# A minibinder for RNA 2',3'-cyclic phosphodiesterase

A phenylalanine on a β-strand marks this site on the target, an RNA 2',3'-cyclic phosphodiesterase from unclassified Actinomycetota. A leucine, a glycine and a proline follow it to form a nonpolar patch, while much of the remaining site is rich in arginine. The starting design is a helical minibinder of 66 residues.

Target sequence: MAELIRVFVGIPLDEETRHRLAHVVRSRVGLMPGHPVPPENWHVTLRFLGPIEEVALDRVRAAFAGADLGAAFKIRWGALGAFPRPSRAGVLWIGMEEDGSHLHELAERVDAALEVAGFPPEDRPFRPHLTISRLRPEEDLREVVGEGWRCDVPMGVTRLSVFQSRLGRGGAKYRVLDEYPLKDR

Starting binder: MDESIRQALELYRKMSTEERDEFLDEMVDDENFFFRFIALLKADDPELFAEFVRLNPRDVREYFEQ

Predicted structure:
Amino acid sequence: MAELIRVFVGIPLDEETRHRLAHVVRSRVGLMPGHPVPPENWHVTLRFLGPIEEVALDRVRAAFAGADLGAAFKIRWGALGAFPRPSRAGVLWIGMEEDGSHLHELAERVDAALEVAGFPPEDRPFRPHLTISRLRPEEDLREVVGEGWRCDVPMGVTRLSVFQSRLGRGGAKYRVLDEYPLKDR
Amino acid sequence: MDESIRQALELYRKMSTEERDEFLDEMVDDENFFFRFIALLKADDPELFAEFVRLNPRDVREYFEQ
Repeated sequence: MAELIRVFVGIPLDEETRHRLAHVVRSRVGLMPGHPVPPENWHVTLRFLGPIEEVALDRVRAAFAGADLGAAFKIRWGALGAFPRPSRAGVLWIGMEEDGSHLHELAERVDAALEVAGFPPEDRPFRPHLTISRLRPEEDLREVVGEGWRCDVPMGVTRLSVFQSRLGRGGAKYRVLDEYPLKDR
Repeated sequence: MDESIRQALELYRKMSTEERDEFLDEMVDDENFFFRFIALLKADDPELFAEFVRLNPRDVREYFEQ
């Protein structure tokens, strides 16, 4: 019987951006509240596919290999935020900012490719973010999140990755299964 | 119904409490998957859904009551 593989599609961070962001965030936040996500695990989730069989993963690979994922673009890392809200935070995150709509266009192209692979399209708005800490129980993070602060670190979005996630002691461990470049401009 | 959502529920039933927390933490980064999963949990396993609500009452209420 084929085993299930827990998979998500996301935007990876290159090492330079990751180190720069970690430095800037530590300067802003100090001691991270909750359970910090280690910077080596930082990513922006485009789609969580959950546990899937190898045959479904093969369809995902084929769909992305054949897909037009659009051109590479640039973003800037922005303000801190929290889900569901700063006064009762379960997730602390950094937002992504851009001139235009390239992030949402990428998410739409990913959804289209995944629909070819047999995954229904999503019906809720895409809210791009980088999770940096998870809080259980929830905490009031209004002072951490604040107002007016932006990290303002630039990043190129040049590829997407298909990640395997495995649960272990000490949290999730991620392995890149595949990467798909966006087109050169 | 998305096959991966059903498979997620089957796996969730077998997980320890700590494993469930880690799984939900990952899942919540995709709100679409998360809400479809919780809806299936509520419909197909109301006792386990009640346990989820007991452990996470404020978050569940605000997401499902809006």

All structures and binding outcomes here are computed, and none rests on an experiment. Each design adds script-chosen binder mutations to the running best, initially the starting binder.

## Helix 2 and its neighbours

The first design is p.Glu22Asn/p.Asp29Ser. In helix 2, binder Glu22 rests on target Leu167, while binder Asp29 touches target Thr45, hydrogen-bonds to His129 and Thr131, and forms a salt bridge with Arg134. The model says the pair weakens the interface. No reliable bound arrangement emerges. Losing the aspartate's polar network is a plausible cause, though neither mutation is tested alone.

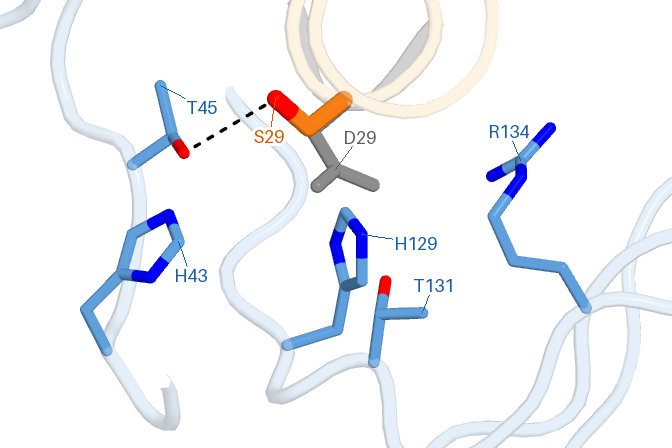
Binder p.Asp29Ser, with the old side chain gray and the new one orange, beside target Thr45, His129, Thr131 and Arg134 in blue. The close-ups each come from a single predicted structure, whose polar contacts are dashed; only those that persist from model to model count as bonds in the text.

In p.Glu26Ile/p.Asp30Arg, both original residues lie against target Phe48. Binder Glu26 also pairs with target Arg6 and hydrogen-bonds to Ser165; binder Asp30 touches target Arg47 and hydrogen-bonds to the Phe48 backbone. In terms of predicted binding, this is a large step backward. The binder's placement is uncertain, but removing acids and adding a cation probably suits this basic surface poorly.

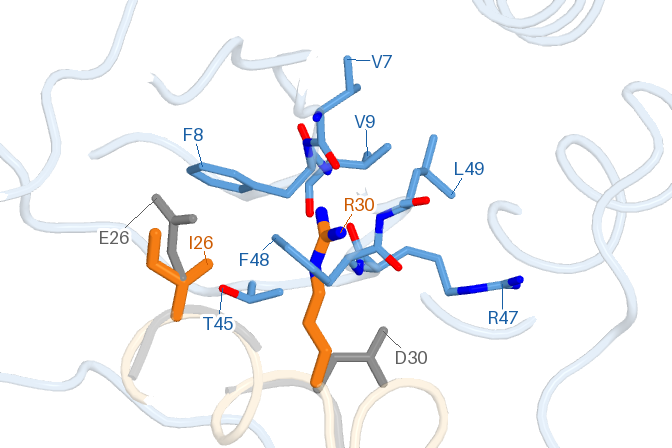
Binder p.Glu26Ile/p.Asp30Arg, overlaid on the earlier pose, near target Thr45, Arg47, Phe48 and Leu49.

Next is p.Ala8Met/p.Phe23Tyr. Binder Ala8, in helix 1, touches target Pro51, and binder Phe23 sits against target Arg6, Phe48 and Pro51. Once these mutations are in place, the binder is predicted to bind far more loosely. Their contacts cannot be assigned. Both side chains grow, so crowding around the proline is one possibility.

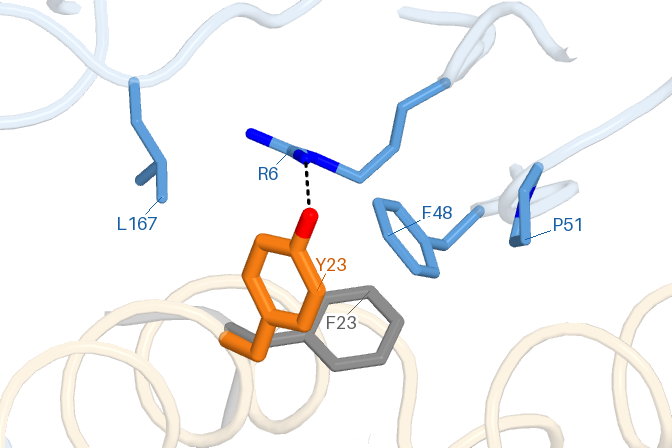
Binder p.Phe23Tyr beside target Arg6, Phe48, Pro51 and Leu167.

The design p.Asp29Gln/p.Arg58Asp replaces the aspartate paired with target Arg134 and a helix 5 arginine lying against the like-charged target Arg88. Should both mutations be made, recognition is expected to deteriorate. The complex is too uncertain to interpret. Any relief from repulsion apparently fails to compensate, and lost charge at binder position 29 is again a suspect.

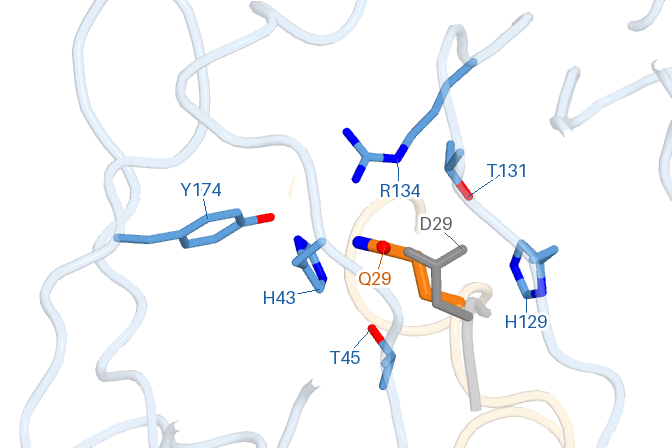
Binder p.Asp29Gln among target Thr45, His129, Thr131 and Arg134.

Change: p.Phe33Gln/p.Tyr63Arg. Binder Phe33, in helix 3, covers target Phe48, Leu49 and Gly50, and binder Tyr63 leans on target Pro84. Predicted effect on the binder's hold: much looser. There is no dependable geometry to inspect, but exchanging aromatic rings for flexible polar chains likely sacrifices nonpolar packing.

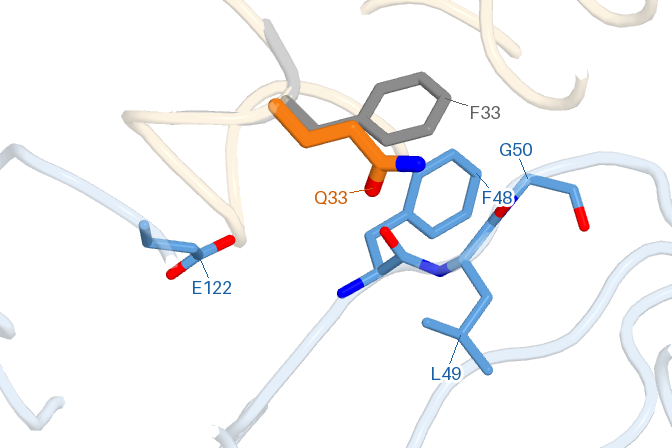
Binder p.Phe33Gln, overlaid on the earlier pose, with target Phe48, Leu49, Gly50 and Glu122.

In p.Glu22Arg/p.Phe35Tyr, the original glutamate touches target Leu167 and the phenylalanine lies on target Arg124. Predicted affinity after the pair: sharply reduced. The model cannot settle on a placement. Charge reversal may be costly against so many arginines, although the added hydroxyl could also matter. The starting binder remains the running best.

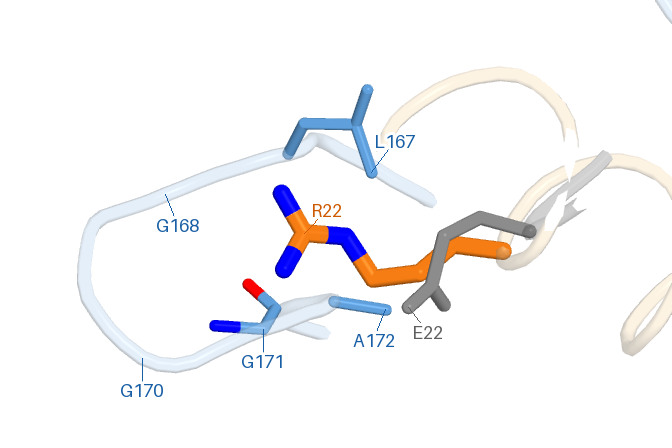
Binder p.Glu22Arg beside target Leu167, Gly168, Gly171 and Ala172.

The single mutation p.Glu22Gln turns that same glutamate on target Leu167 into an amide of equal length. The model says it strengthens the interface, and it is carried forward. Binder Gln22 keeps the leucine contact, reaches target Gly171 and hydrogen-bonds to the Gly168 backbone. Unlike a carboxylate, an amide can donate a hydrogen bond, which may suit this loop. The earlier asparagine may have been too short, or hampered by its partner mutation.

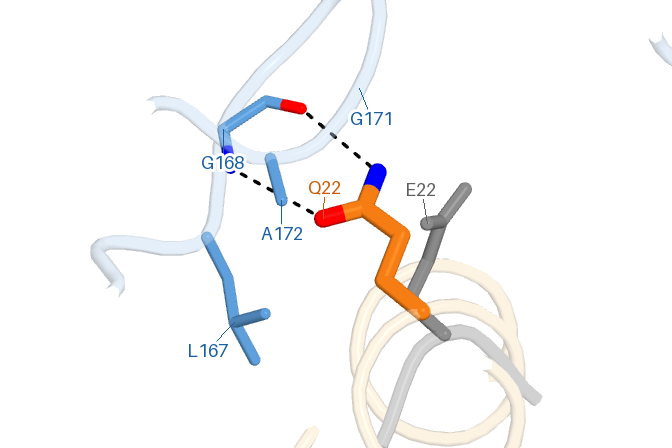
Binder p.Glu22Gln beside target Leu167, Gly168, Gly171 and Ala172.

## Around target Phe48 and Pro51

With p.Ala8Arg, a long, charged side chain replaces the methyl group resting on target Pro51. In terms of predicted binding, this falls far behind the running best. No trustworthy contacts can be read. Together with the earlier methionine design, it suggests that binder position 8 has little spare room.

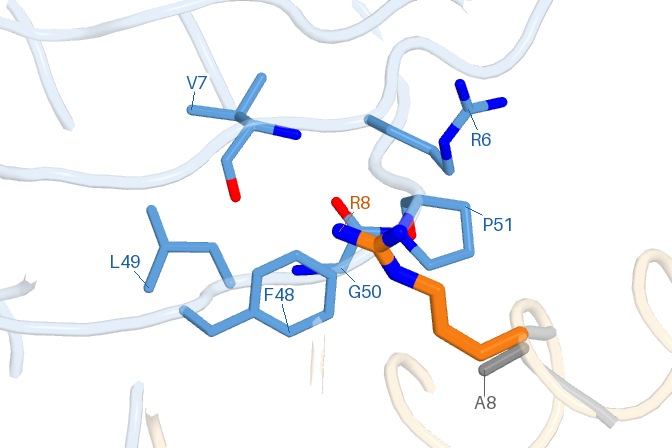
Binder p.Ala8Arg, overlaid on the earlier pose, near target Arg6, Phe48, Gly50 and Pro51.

The design p.Met27Glu/p.Asn56Glu alters a methionine lying on target Phe48 and a loop asparagine that only grazes target Arg136. With both in place, the binder is expected to bind much more loosely. Its position is unresolved. Burying a carboxylate against the phenyl ring is a likely penalty, so even a basic target need not welcome acids everywhere.

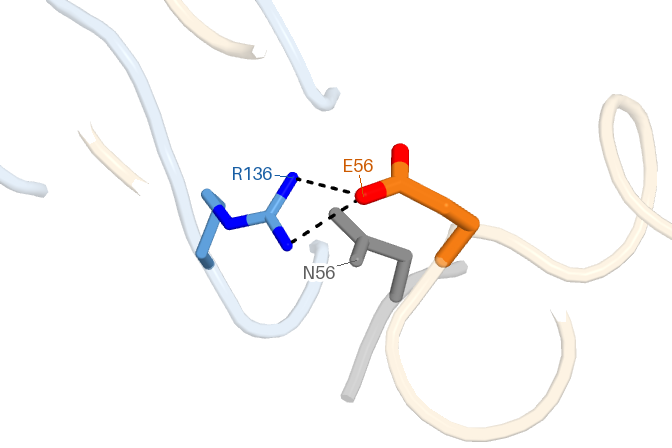
Binder p.Asn56Glu beside target Arg136.

In p.Gln7Asn/p.Glu26Asp, each side chain loses a methylene. Binder Gln7 touches target Leu4, and binder Glu26 engages target Arg6, Phe48 and Ser165. Should both be shortened, recognition is predicted to improve, and the pair joins the running best. Binder Asn7 adds packing and a backbone hydrogen bond at target Pro51. Binder Asp26 lacks the Arg6 salt bridge in this structure, but keeps the other partners and hydrogen-bonds to target Tyr174. Either shorter chain may position its polar group better.

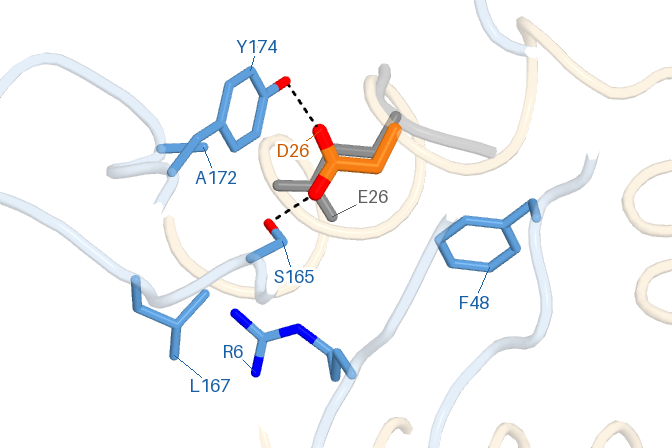
Binder p.Glu26Asp among target Arg6, Phe48, Ser165 and Tyr174.

## Helix 5 and the target's loops

Next comes p.Leu55Asp/p.Glu62Tyr. Binder Leu55, in helix 4, has no lasting target contact, and binder Glu62, in helix 5, only brushes target Pro84 and Arg85. In terms of predicted binding, this is an improvement, and both mutations are kept. Binder Tyr62 now lies against target Phe83 and Pro84, while binder Asp55 still has no regular partner. Ring packing is the more visible explanation, though its contribution is not isolated.

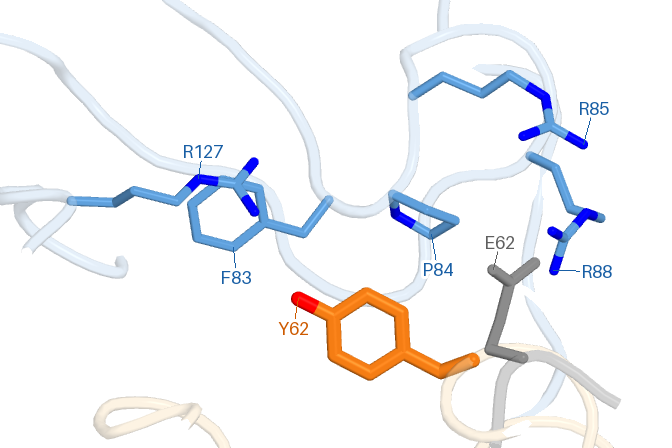
Binder p.Glu62Tyr near target Phe83, Pro84, Arg85 and Arg127.

Change: p.Glu65Lys, at a helix 5 glutamate that forms salt bridges with target Arg85 and Arg88. Computed affinity afterward: reduced. Binder Lys65 finds no stable partner, and both bridges disappear. A cation is presumably repelled by the arginines that attract the acid.

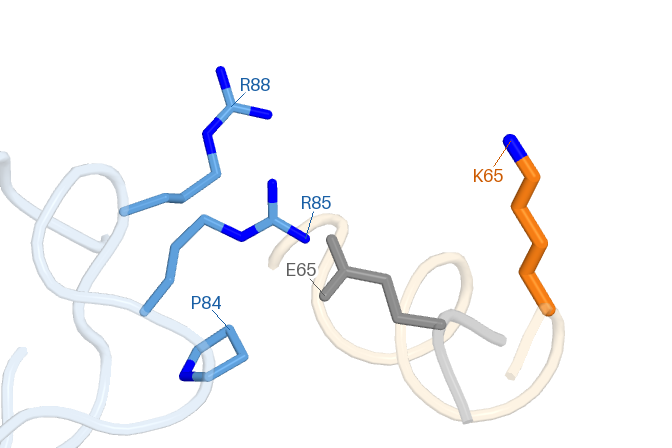
Binder p.Glu65Lys beside target Pro84, Arg85 and Arg88.

Back in helix 2, p.Glu19Gln neutralizes another glutamate touching target Leu167. The model says the interface stays about as strong, and the mutation is not kept. Binder Gln19 makes the same contact, which suggests that this packing does not depend on charge.

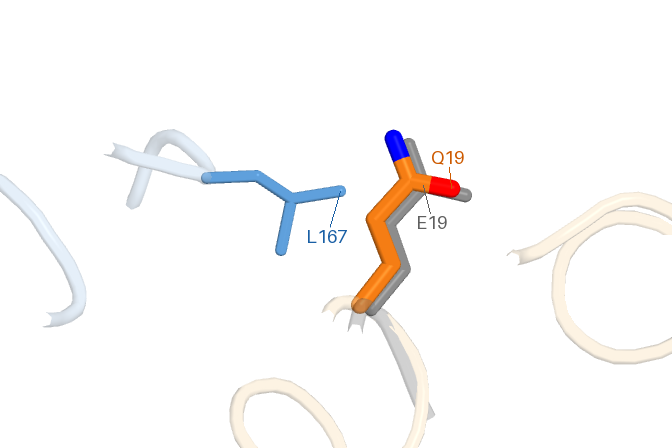
Binder p.Glu19Gln beside target Leu167.

## The nonpolar patch and the rim

In p.Phe33Tyr/p.Arg58Gly, the original ring covers target Phe48, Leu49 and Gly50. Binder Arg58 by now hydrogen-bonds to the backbones of target Gly90 and Leu135 and touches Glu138, but sits near the positive Arg136. Predicted effect on the binder's hold: tighter, so both mutations carry forward. Binder Tyr33 covers the same patch, and binder Gly58 scarcely reaches target Glu138. Removing repulsion may help, but the contacts do not clearly explain the gain.

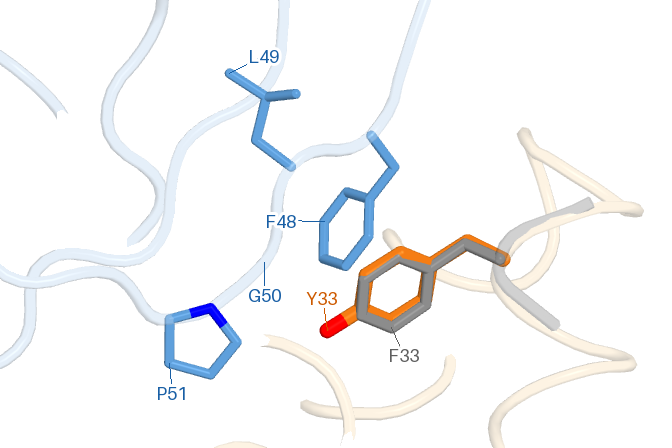
Binder p.Phe33Tyr against target Phe48, Leu49, Gly50 and Pro51.

The design p.Asn56Tyr/p.Asp59Ser replaces residues that each just skim target Arg136. Once they are exchanged, the binder is predicted to bind much as before, and the running best stands. Binder Tyr56 rests on target Arg136 and Glu138, and binder Ser59 hydrogen-bonds to that glutamate. Packing lost at target Met1, Leu167 and Gly171 may offset these additions.

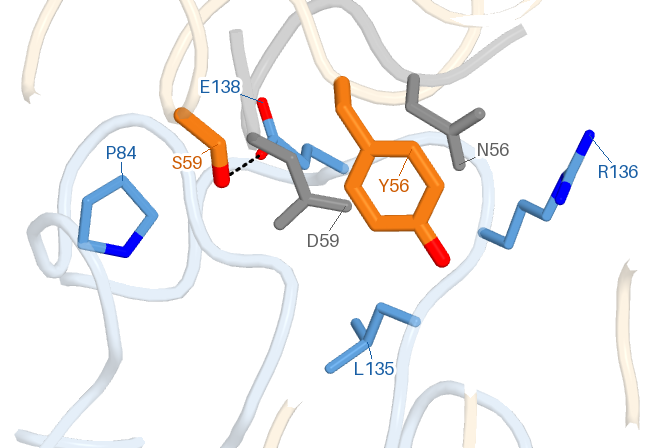
Binder p.Asn56Tyr/p.Asp59Ser, with the old binder overlaid on the new pose, near target Arg136 and Glu138.

In helix 1, p.Leu11Met replaces a leucine touching target Leu4 and Pro51. Should it be made, recognition is expected to continue essentially unaltered, so the leucine stays. Binder Met11 retains only the proline contact. The position seems to tolerate either nonpolar chain.

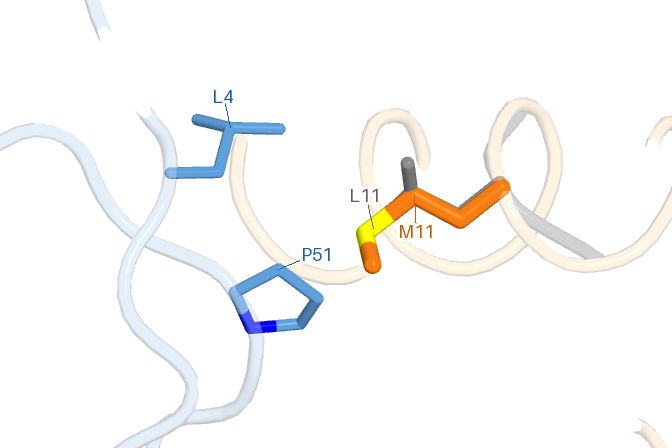
Binder p.Leu11Met beside target Leu4 and Pro51.

Change: p.Glu65Leu, where the glutamate currently pairs with target Arg85. Modelled effect on the binder's hold: looser. Binder Leu65 makes no persistent contact, and neighbouring Gln66 loses its hydrogen bond to target Arg124. Since both leucine and lysine fare worse here, losing the acid appears costly even without added repulsion.

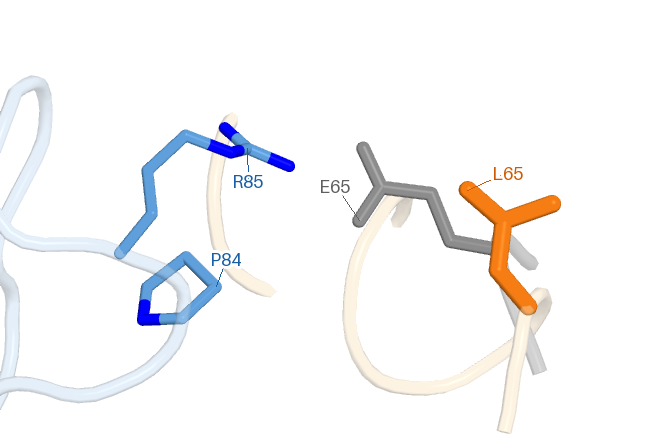
Binder p.Glu65Leu beside target Pro84 and Arg85.

The mutation p.Val28Asp replaces a helix 2 valine in marginal contact with target Arg134. Predicted affinity afterward: about the same, so the valine is retained. Binder Asp28 does form a salt bridge with that arginine. The cost of shedding water may cancel the benefit, particularly as binder Asp29 already pairs with it.

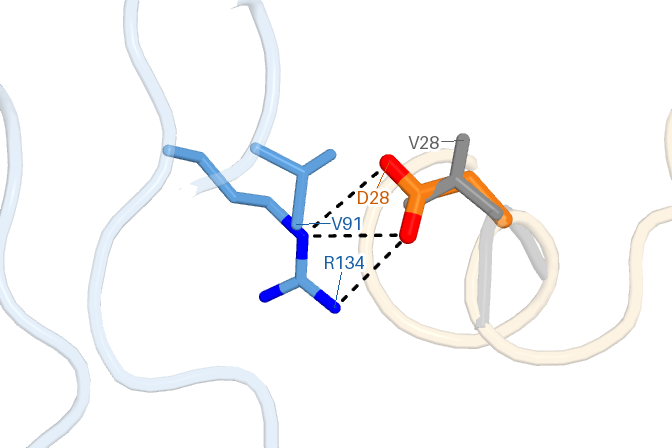
Binder p.Val28Asp near target Val91 and Arg134.

## The whole interface

The best design overall carries p.Gln7Asn/p.Glu22Gln/p.Glu26Asp/p.Phe33Tyr/p.Leu55Asp/p.Arg58Gly/p.Glu62Tyr. Its predicted binding is far better than the starting binder's, and its interface is modelled with confidence.

Final binder: MDESIRNALELYRKMSTEERDQFLDDMVDDENYFFRFIALLKADDPELFAEFVRDNPGDVRYYFEQ

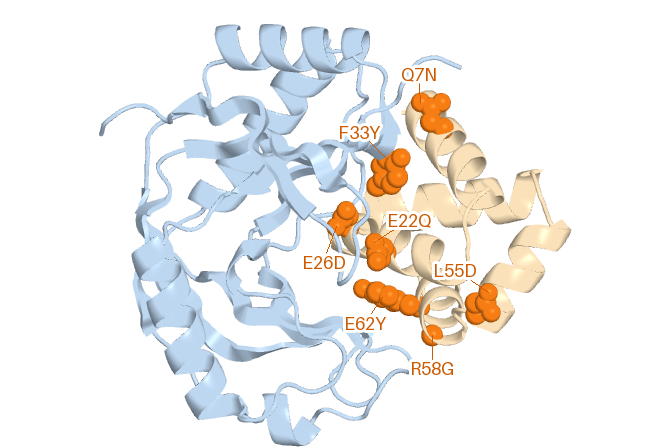
The final complex, with the target pale blue, the binder pale orange and side chains that differ from the start as orange spheres.

The predictions favor uncharged, closely fitting cover over the target strand from Phe48 to Pro51. The binder supplies it with a small Ala8, nonpolar Leu11 and Met27, and aromatic rings at 23 and 33, while Asn7 hydrogen-bonds to the target backbone. Designs that enlarge position 8, put a charge at 27 or remove the ring at 33 fare much worse, although only position 8 is tested alone.

Around that patch, they favor acids with specific partners. Binder Asp26 hydrogen-bonds to target Ser165 and Tyr174 and, in the final complex, also pairs with Arg6. Binder Asp29 pairs with target Arg134, binder Asp30 hydrogen-bonds to the target's Phe48 backbone, and binder Glu65 pairs with target Arg85. The case for keeping the charge is most direct at position 65.

At the target's loops, the predictions favor glutamine at binder position 22 and, with less certainty, tyrosine at 62. Every design that introduces arginine or lysine falls behind, so added positive charge at this interface looks best avoided. Extra contacts at binder positions 28, 56 and 59 bring no clear predicted gain, and preserving the nonpolar cover and the paired acids appears to matter more.